Biochemist: The target is acetylserotonin O-methyltransferase, the enzyme that completes melatonin synthesis. What site does our 83-residue minibinder face?

Target sequence: NCKIFQYNFSCFHFCSKTLQRRKKEDFQMDHMVLLIISVCPGCTGALAKHFTSAYPECNVTIFDLPKVACTARQHFVNEADQRIRFHEGDFFKDPLPAADLYMLARILHDWTDERCIELLSRIYKACKPGGSVLLVEALLNEDGSGPLTVQLYSLNMLVQAEGRERTAAQYTTLLAGAGFTNIQHRLTGRLYDVVLGHKDEAK

Starting binder: MEPTPEFLQKMRDLLTPEGLEKFKELIAPLRGQYSPEQILAAFDEIIDDYQEGYEAGLLSQEEFDDWQFFKVDREAFKKILAQ

Predicted starting complex, target first:
């Protein structure tokens, strides 16, 4: 119920359209696999439930650090859904499960450009041909003029960590550096926006 | 509440020439649009939302404490914003 960590409906719709397009393009696909990498356990569980409720053929894996995955499991355990699974691990070190869509929610803003490309390259290798990666982040305006909330998040990053908030162009550069193509972004009109990248289909 | 060693170290890091310059770069685009009071009010809105998330069990103690940094010495922070 934390308003800042709640993902808006537009984020869900954009992911849903991406997954549905992939299913139509791969006629051998029995089901769609979404992998969510996030540090917000309550928000991640709720988002996973929205996907499985709206799309019966969608399986969701929540990939997270052991501490966060344990917390998310506790919040989710009272509403069993066998299409939602938890995968504990270090996304920099441990093998990433294969998926049709990888969602990174509020992950890349913690890290330097070099670490972001490292993670995105690992996702690119795990990603099926024709698959996609979706970043969910608070985007700065391209001229650095705001929005105010996003600039305050960047100030907090200066004090707390190595990362920063970024513009759509900056995230596009990171995705391209990792090998993704056909990179798009969408401003949602709310706090969090999306940046989408694709891995080319197999020849 | 007494400042923690971690809070005091973060204040020292912010006050380095490098930290202060980066802070100025991050807030410079907003100074022409917002007063220090407006910026502080926006911080308070974020802090309140983090308080709600903490009480709901969505945040670690560290995540919650990080935003409390901006509340401990409000007048010093206000002066920094005014520069």
């Amino acid at each position: 119920n934390c308003k800042i960590f709640q993902y808006n409906f537009s984020c869900f719709h954009f992911c849903s359209k991406t997954l549905q397009r992939r299913k139509k393009e791969d006629f051998q696909m029995d089901h769609m696999v979404l992998l969510i990498i996030s540090v917000c356990p309550g928000c991640t569980g709720a988002l996973a439930k929205h996907f499985t409720s709206a799309y019966p053929e969608c399986n969701v894996t929540i990939f997270d650090l052991p501490k966060v995955a344990c917390t998310a499991r506790q919040h989710f355990v009272n509403e069993a859904d066998q299409r939602i699974r938890f995968h504990e691990g270090d996304f920099f070190k441990d093998p990433l499960p294969a998926a049709d869509l990888y969602m990174l929610a509020r992950i890349l803003h913690d890290w330097t450009d070099e670490r972001c490309i490292e993670l995105l390259s690992r996702i690119y290798k795990a990603c099926k041909p024709g698959g996609s990666v979706l970043l969910v982040e608070a985007l700065l305006n391209e001229d650095g003029s705001g929005p105010l909330t996003v600039q305050l998040y960047s100030l907090n990053m200066l004090v707390q960590a190595e990362g920063r908030e970024r513009t759509a162009a900056q995230y596009t550069t990171l995705l391209a550096g990792a090998g993704f193509t056909n990179i798009q972004h969408r401003l949602t009109g709310r706090l969090y926006d999306v940046v989408l990248g694709h891995k080319d289909e197999a020849k | 509440m007494e400042p923690t060693p971690e809070f005091l170290q973060k204040m020292r890091d912010l006050l380095t020439p490098e930290g202060l310059e980066k802070f100025k770069e991050l807030i410079a685009p907003l100074r022409g649009q917002y007063s220090p009071e407006q910026i502080l009010a926006a911080f308070d809105e974020i802090i309140d939302d983090y308080q709600e998330g903490y009480e709901a069990g969505l945040l670690s103690q560290e995540e919650f404490d990080d935003w409390q940094f901006f509340k401990v010495d409000r007048e010093a922070f206000k002066k920094i914003l005014a520069q």

Structural biologist: Mostly a helical stretch of the target, where Leu148, Leu152, Tyr153, Leu155 and Val159 offer a hydrophobic surface beside polar Asn156 and Gln160. The target's N-terminal loop adds Lys3, Ile4 and Phe5. Every structure and binding outcome here is computed rather than measured.

Biochemist: The first mutant takes binder Tyr34 to Met and Asp49 to Phe. Tyr34, in a loop, rests on target Leu148, and Asp49, in helix 3, meets target Lys3 and Ile4. What happens?

Structural biologist: The pair is predicted to be strongly deleterious, so the start remains the running best. The mutant cannot be placed reliably on the target, and this comparison cannot separate the swaps.

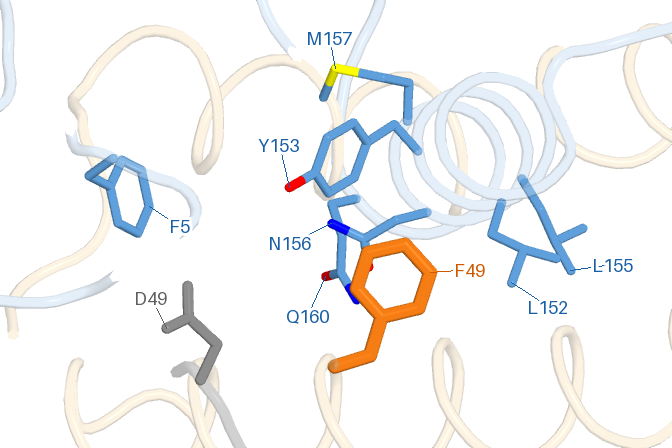
Asp49 to Phe, overlaid on the earlier pose near target Phe5 and Tyr153, with the old side chain gray, the new one orange and target residues blue. The close-ups each come from a single predicted structure, whose polar contacts are dashed; only those that persist from model to model count as bonds in the text.

Biochemist: What about Lys22 to His in helix 2, with Tyr50 to Glu in helix 3? Lys22 touches target Leu158, and Tyr50 lies against target Ile4 and Phe5.

Structural biologist: That is expected to hurt, and no dependable binding geometry emerges. Glutamate may suit those hydrophobic neighbours poorly, though either swap could be responsible.

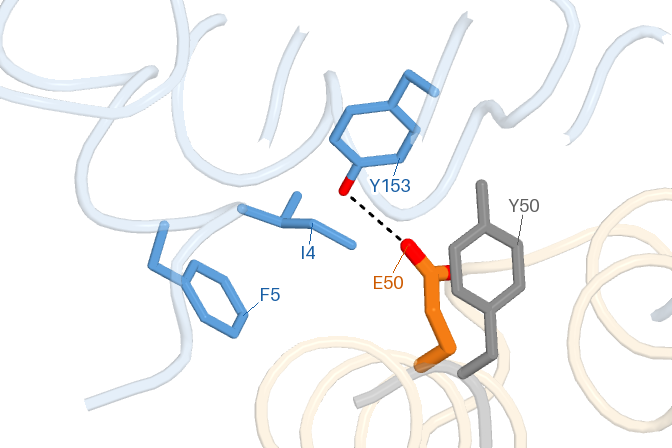
Tyr50 to Glu beside target Ile4, Phe5 and Tyr153.

Biochemist: And Tyr50 to Phe alone, at that same contact?

Structural biologist: A predicted loss, with the placement uncertain. Only the hydroxyl is removed, so it appears to matter, although the starting contacts do not explain why.

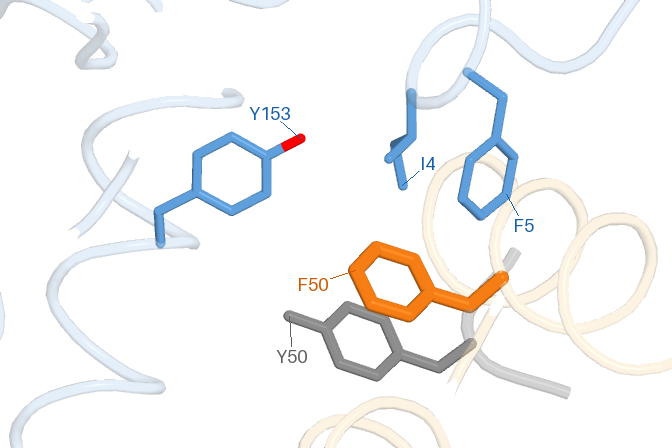
Tyr50 to Phe beside target Ile4, Phe5 and Tyr153.

Biochemist: How does Asp49 to Phe fare by itself, next to target Lys3 and Ile4?

Structural biologist: It is predicted to be beneficial and becomes the running best. Phe49 keeps those neighbours and reaches target Leu191, plausibly burying more hydrophobic surface. The binder shifts, bringing its Phe23 and Leu26 onto target Val159 while its Lys22 leaves target Leu158. This also implicates Met34 in the first mutant's loss, alone or in combination.

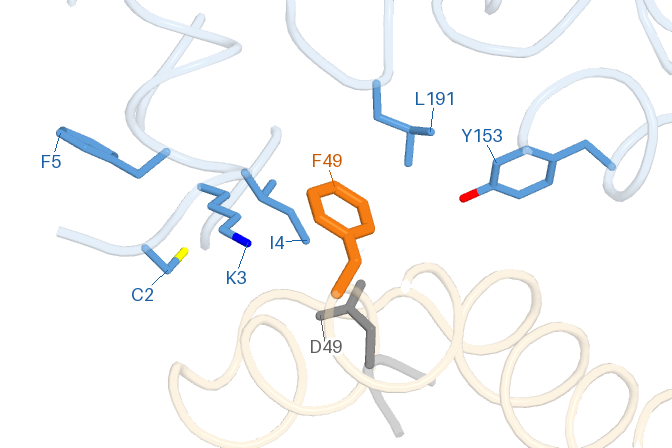
Asp49 to Phe among target Lys3, Ile4 and Leu191.

Biochemist: From there, take that Phe49 to Val, and Phe69 to Val in helix 4, where the ring covers target Val159 and Gln160.

Structural biologist: This is expected to be a much weaker binder, and its position is unresolved. Valine may be too short to replace one or both rings.

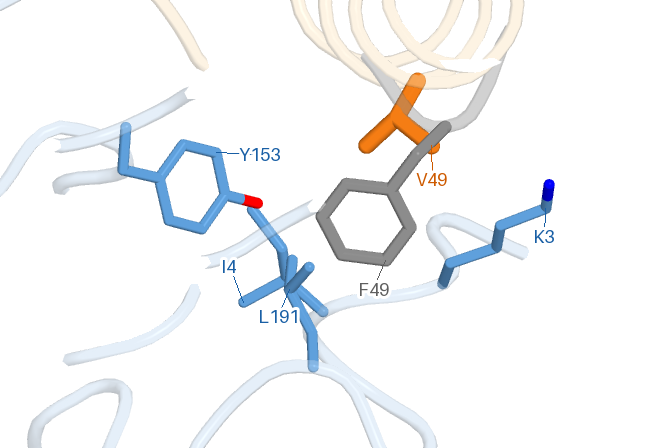
Phe49 to Val near target Lys3, Ile4 and Leu191.

Biochemist: Next are Leu14 to Phe in helix 1 and Glu62 to Lys in helix 4. Leu14 touches target Val159, while Glu62 has no consistent partner.

Structural biologist: Together they are expected to help, and both enter the running best. Phe14 stays on Val159, and Lys62 forms a salt bridge with target Asp110. Complementary charge is a plausible reason, but the larger ring may contribute too.

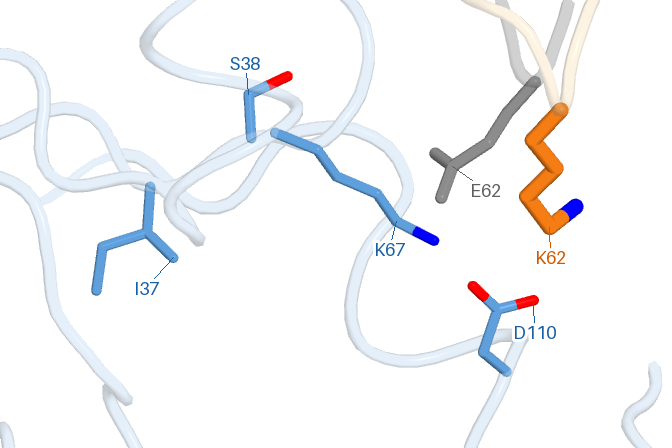
Glu62 to Lys near target Lys67 and Asp110.

Biochemist: What of Lys10 to Asn with Phe70 to Asn? Lys10, in helix 1, only grazes target Gln160. Phe70, in helix 4, sits against target Leu152, Tyr153 and Asn156.

Structural biologist: A large predicted loss, with no trustworthy arrangement of the complex. A small amide probably cannot cover the patch under Phe70, though the Lys10 swap may share the blame.

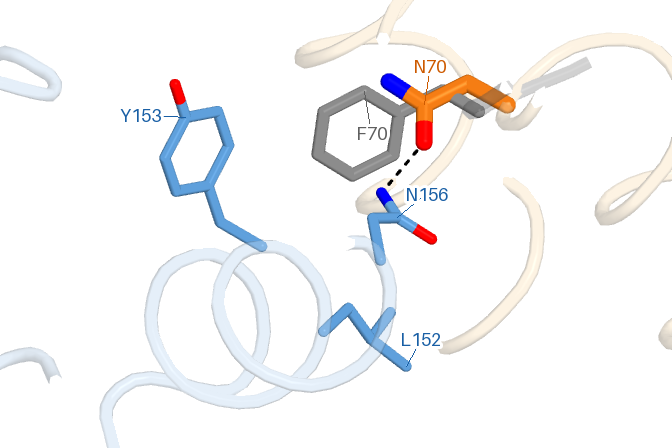
Phe70 to Asn facing target Leu152, Tyr153 and Asn156.

Biochemist: Within helix 3, consider Ile39 to His and Phe43 to Val. Ile39 brushes target Leu148 and Leu152, and Phe43 leans on Leu152.

Structural biologist: That mutant is far inferior by the score, and its contacts cannot be read reliably. A polar group and a smaller side chain could disturb this hydrophobic face or the binder's own core.

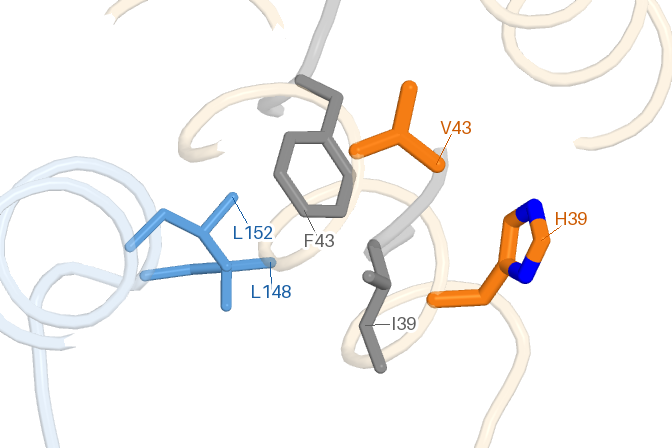
Ile39 to His and Phe43 to Val, overlaid on the earlier pose beside target Leu148 and Leu152.

Biochemist: Now Phe7 to Lys, with Phe49 back to Asp. Phe7, in helix 1, has no stable target contact, while Phe49 currently touches target Lys3, Ile4, Leu191 and Tyr192.

Structural biologist: This is a large predicted gain, and both swaps join the running best. Lys7 hydrogen-bonds to target Gln160 and forms a salt bridge with target Glu162. Asp49 hydrogen-bonds to the backbone of target Lys3 and Ile4. Binder Lys10 also engages Glu162, and binder Glu45 pairs with Lys3. Since phenylalanine is favored over aspartate in the earlier single swap, Lys7 may drive the gain, or the preference at 49 may depend on its surroundings.

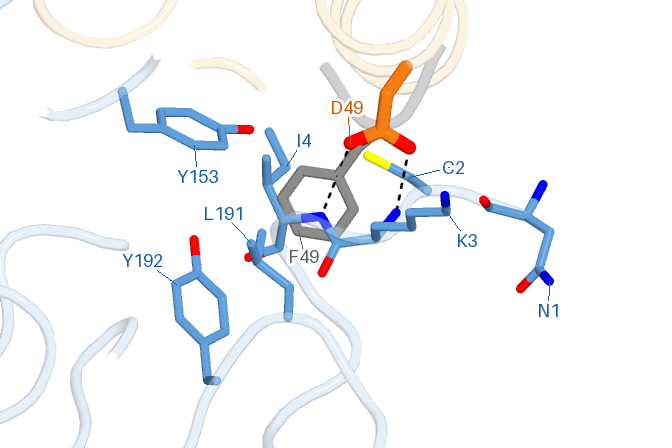
Phe49 to Asp among target Cys2, Lys3, Ile4 and Leu191.

Biochemist: How about Phe43 to Tyr and Leu58 to Glu? Phe43 contacts target Leu152, and Leu58, in a loop, contacts target Phe5.

Structural biologist: The combination is predicted to be deleterious. Tyr43 still meets Leu152, but Glu58 leaves Phe5 and only skims target Asn1 and Cys2. Binder Asp49 also loses its hydrogen bond to target Lys3. Uncovering Phe5 is a likely cost, though the added hydroxyl could matter too.

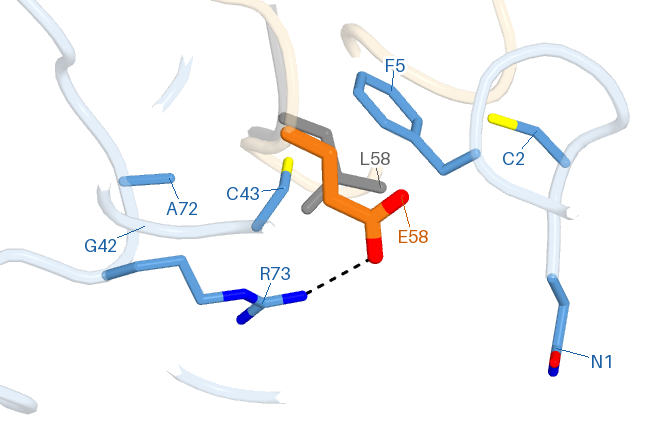
Leu58 to Glu near target Asn1, Cys2 and Phe5.

Biochemist: Suppose we change that Phe43 to Asn, along with Asp73 to Thr, which in helix 4 touches target Asn156.

Structural biologist: That is predicted to be neutral, so neither is kept. Asn43 and Thr73 make only glancing contact with the same partners, while binder Ser60 gains a hydrogen bond to the backbone of target Val39. The ring at 43 seems dispensable here, perhaps because other contacts compensate.

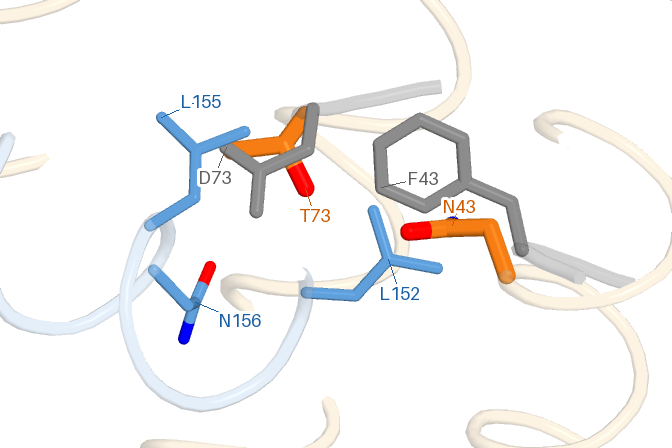
Phe43 to Asn and Asp73 to Thr beside target Leu152, Leu155 and Asn156.

Biochemist: And Ser60 to Phe with Phe70 to Ser? Loop residue Ser60 lightly touches target Val39, and Phe70 covers target Leu152, Tyr153 and Asn156.

Structural biologist: They are expected to hurt badly, leaving no well-defined complex. Both mutants that remove Phe70 fare poorly, suggesting its ring matters, but neither isolates it, and bulk at 60 could also interfere.

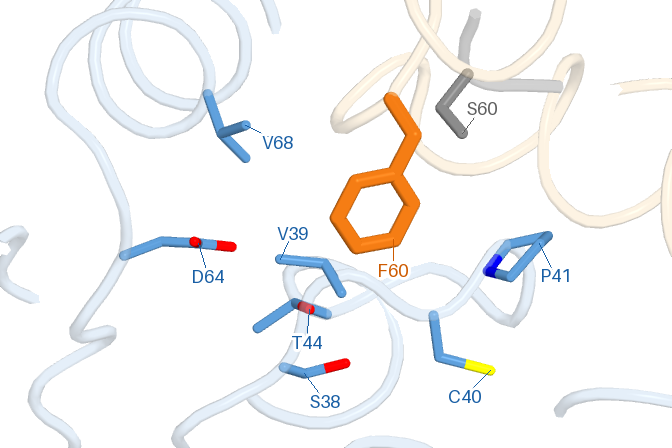
Ser60 to Phe near target Ser38, Val39 and Cys40.

Biochemist: What about Tyr50 to Pro and Phe69 to Met? Tyr50 now rests on target Ile4, and Phe69 on target Asn156, Val159 and Gln160.

Structural biologist: A much weaker binder is expected. Pro50 has no lasting contact, and Met69 scarcely reaches the ring's former partners. The binder shifts, and its Lys7 and Lys10 lose their salt bridges to target Glu162. Proline may distort helix 3, while flexible methionine may fit less snugly.

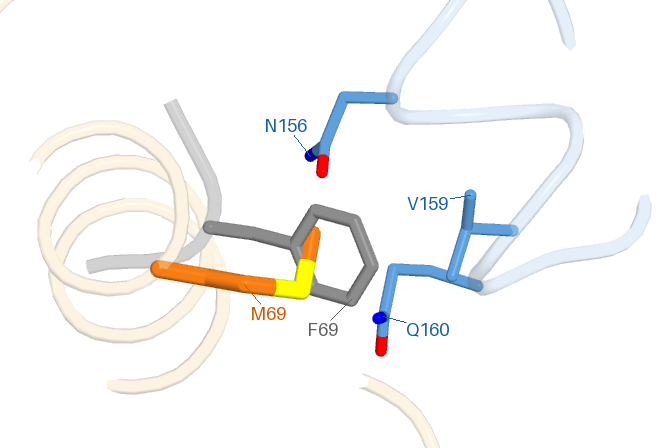
Phe69 to Met near target Asn156, Val159 and Gln160, with the old binder overlaid on the new pose.

Biochemist: Take Ile46 to Thr alone. From helix 3, it touches target Thr149, Leu152 and Tyr153.

Structural biologist: The prediction is essentially unchanged, and Ile46 stays. Thr46 retains only Tyr153, so a smaller branched side chain may suffice.

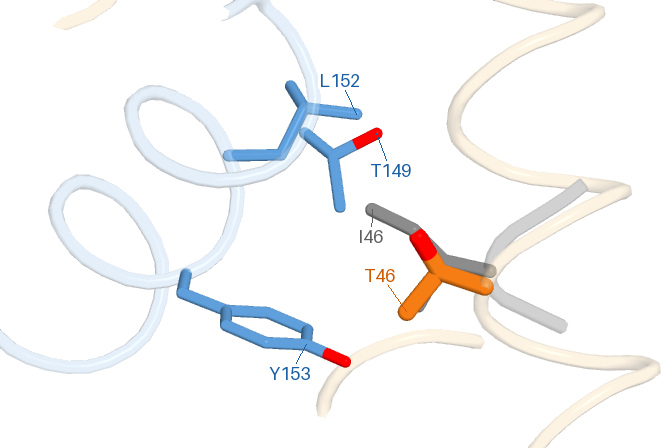
Ile46 to Thr facing target Thr149, Leu152 and Tyr153.

Biochemist: And Tyr34 to His? The tyrosine lies on target Leu148 and hydrogen-bonds to target Gln151 and the backbone of Ser145.

Structural biologist: It is predicted to be neutral, so Tyr34 stays. His34 loses the Ser145 bond but preserves the Leu148 contact and the Gln151 bond. A ring that can hydrogen-bond may be enough, which would fit methionine's apparent cost earlier.

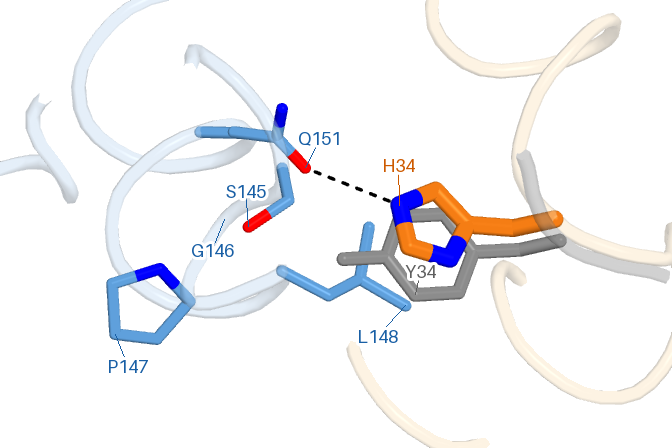
Tyr34 to His beside target Ser145, Leu148 and Gln151.

Biochemist: Which design is best overall?

Structural biologist: The one carrying Phe7 to Lys, Leu14 to Phe and Glu62 to Lys, with Asp49 restored. It is expected to be a much stronger binder than the start, and its interface is modelled with confidence.

Final binder: MEPTPEKLQKMRDFLTPEGLEKFKELIAPLRGQYSPEQILAAFDEIIDDYQEGYEAGLLSQKEFDDWQFFKVDREAFKKILAQ

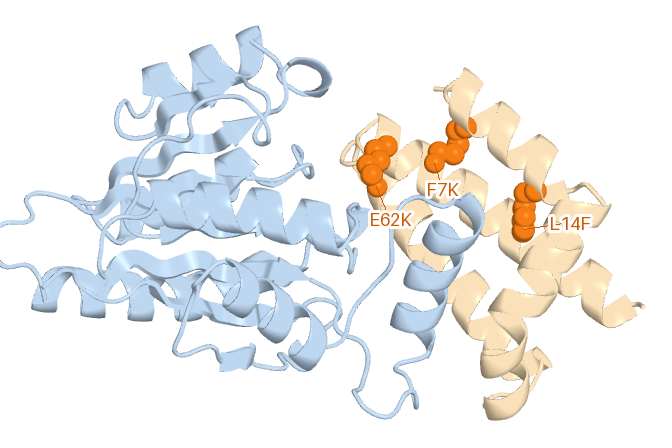
The whole final complex, with the target pale blue, the binder pale orange and side chains that differ from the start as orange spheres.

Biochemist: So what does this target want from a binder?

Structural biologist: The predictions favor a hydrophobic centre with complementary charges around it. Binder Phe14, Phe23, Leu26, Leu30, Phe69 and Phe70 cover the target's helical stretch, while binder Tyr50 and Leu58 cover target Ile4 and Phe5. Lysines at binder positions 7, 10 and 62 meet target Glu162 and Asp110, and binder Glu45 meets target Lys3.

Binder position 49 can use aspartate for backbone hydrogen bonds or, in an earlier setting, phenylalanine for packing. Position 34 suits a hydrogen-bonding ring, and 43 and 46 can tolerate some smaller polar residues. The predictions argue against replacing Tyr50, even with phenylalanine. Less certainly, because the swaps come paired, they disfavor removing the rings at 69 and 70, charging position 58 or putting histidine at 39.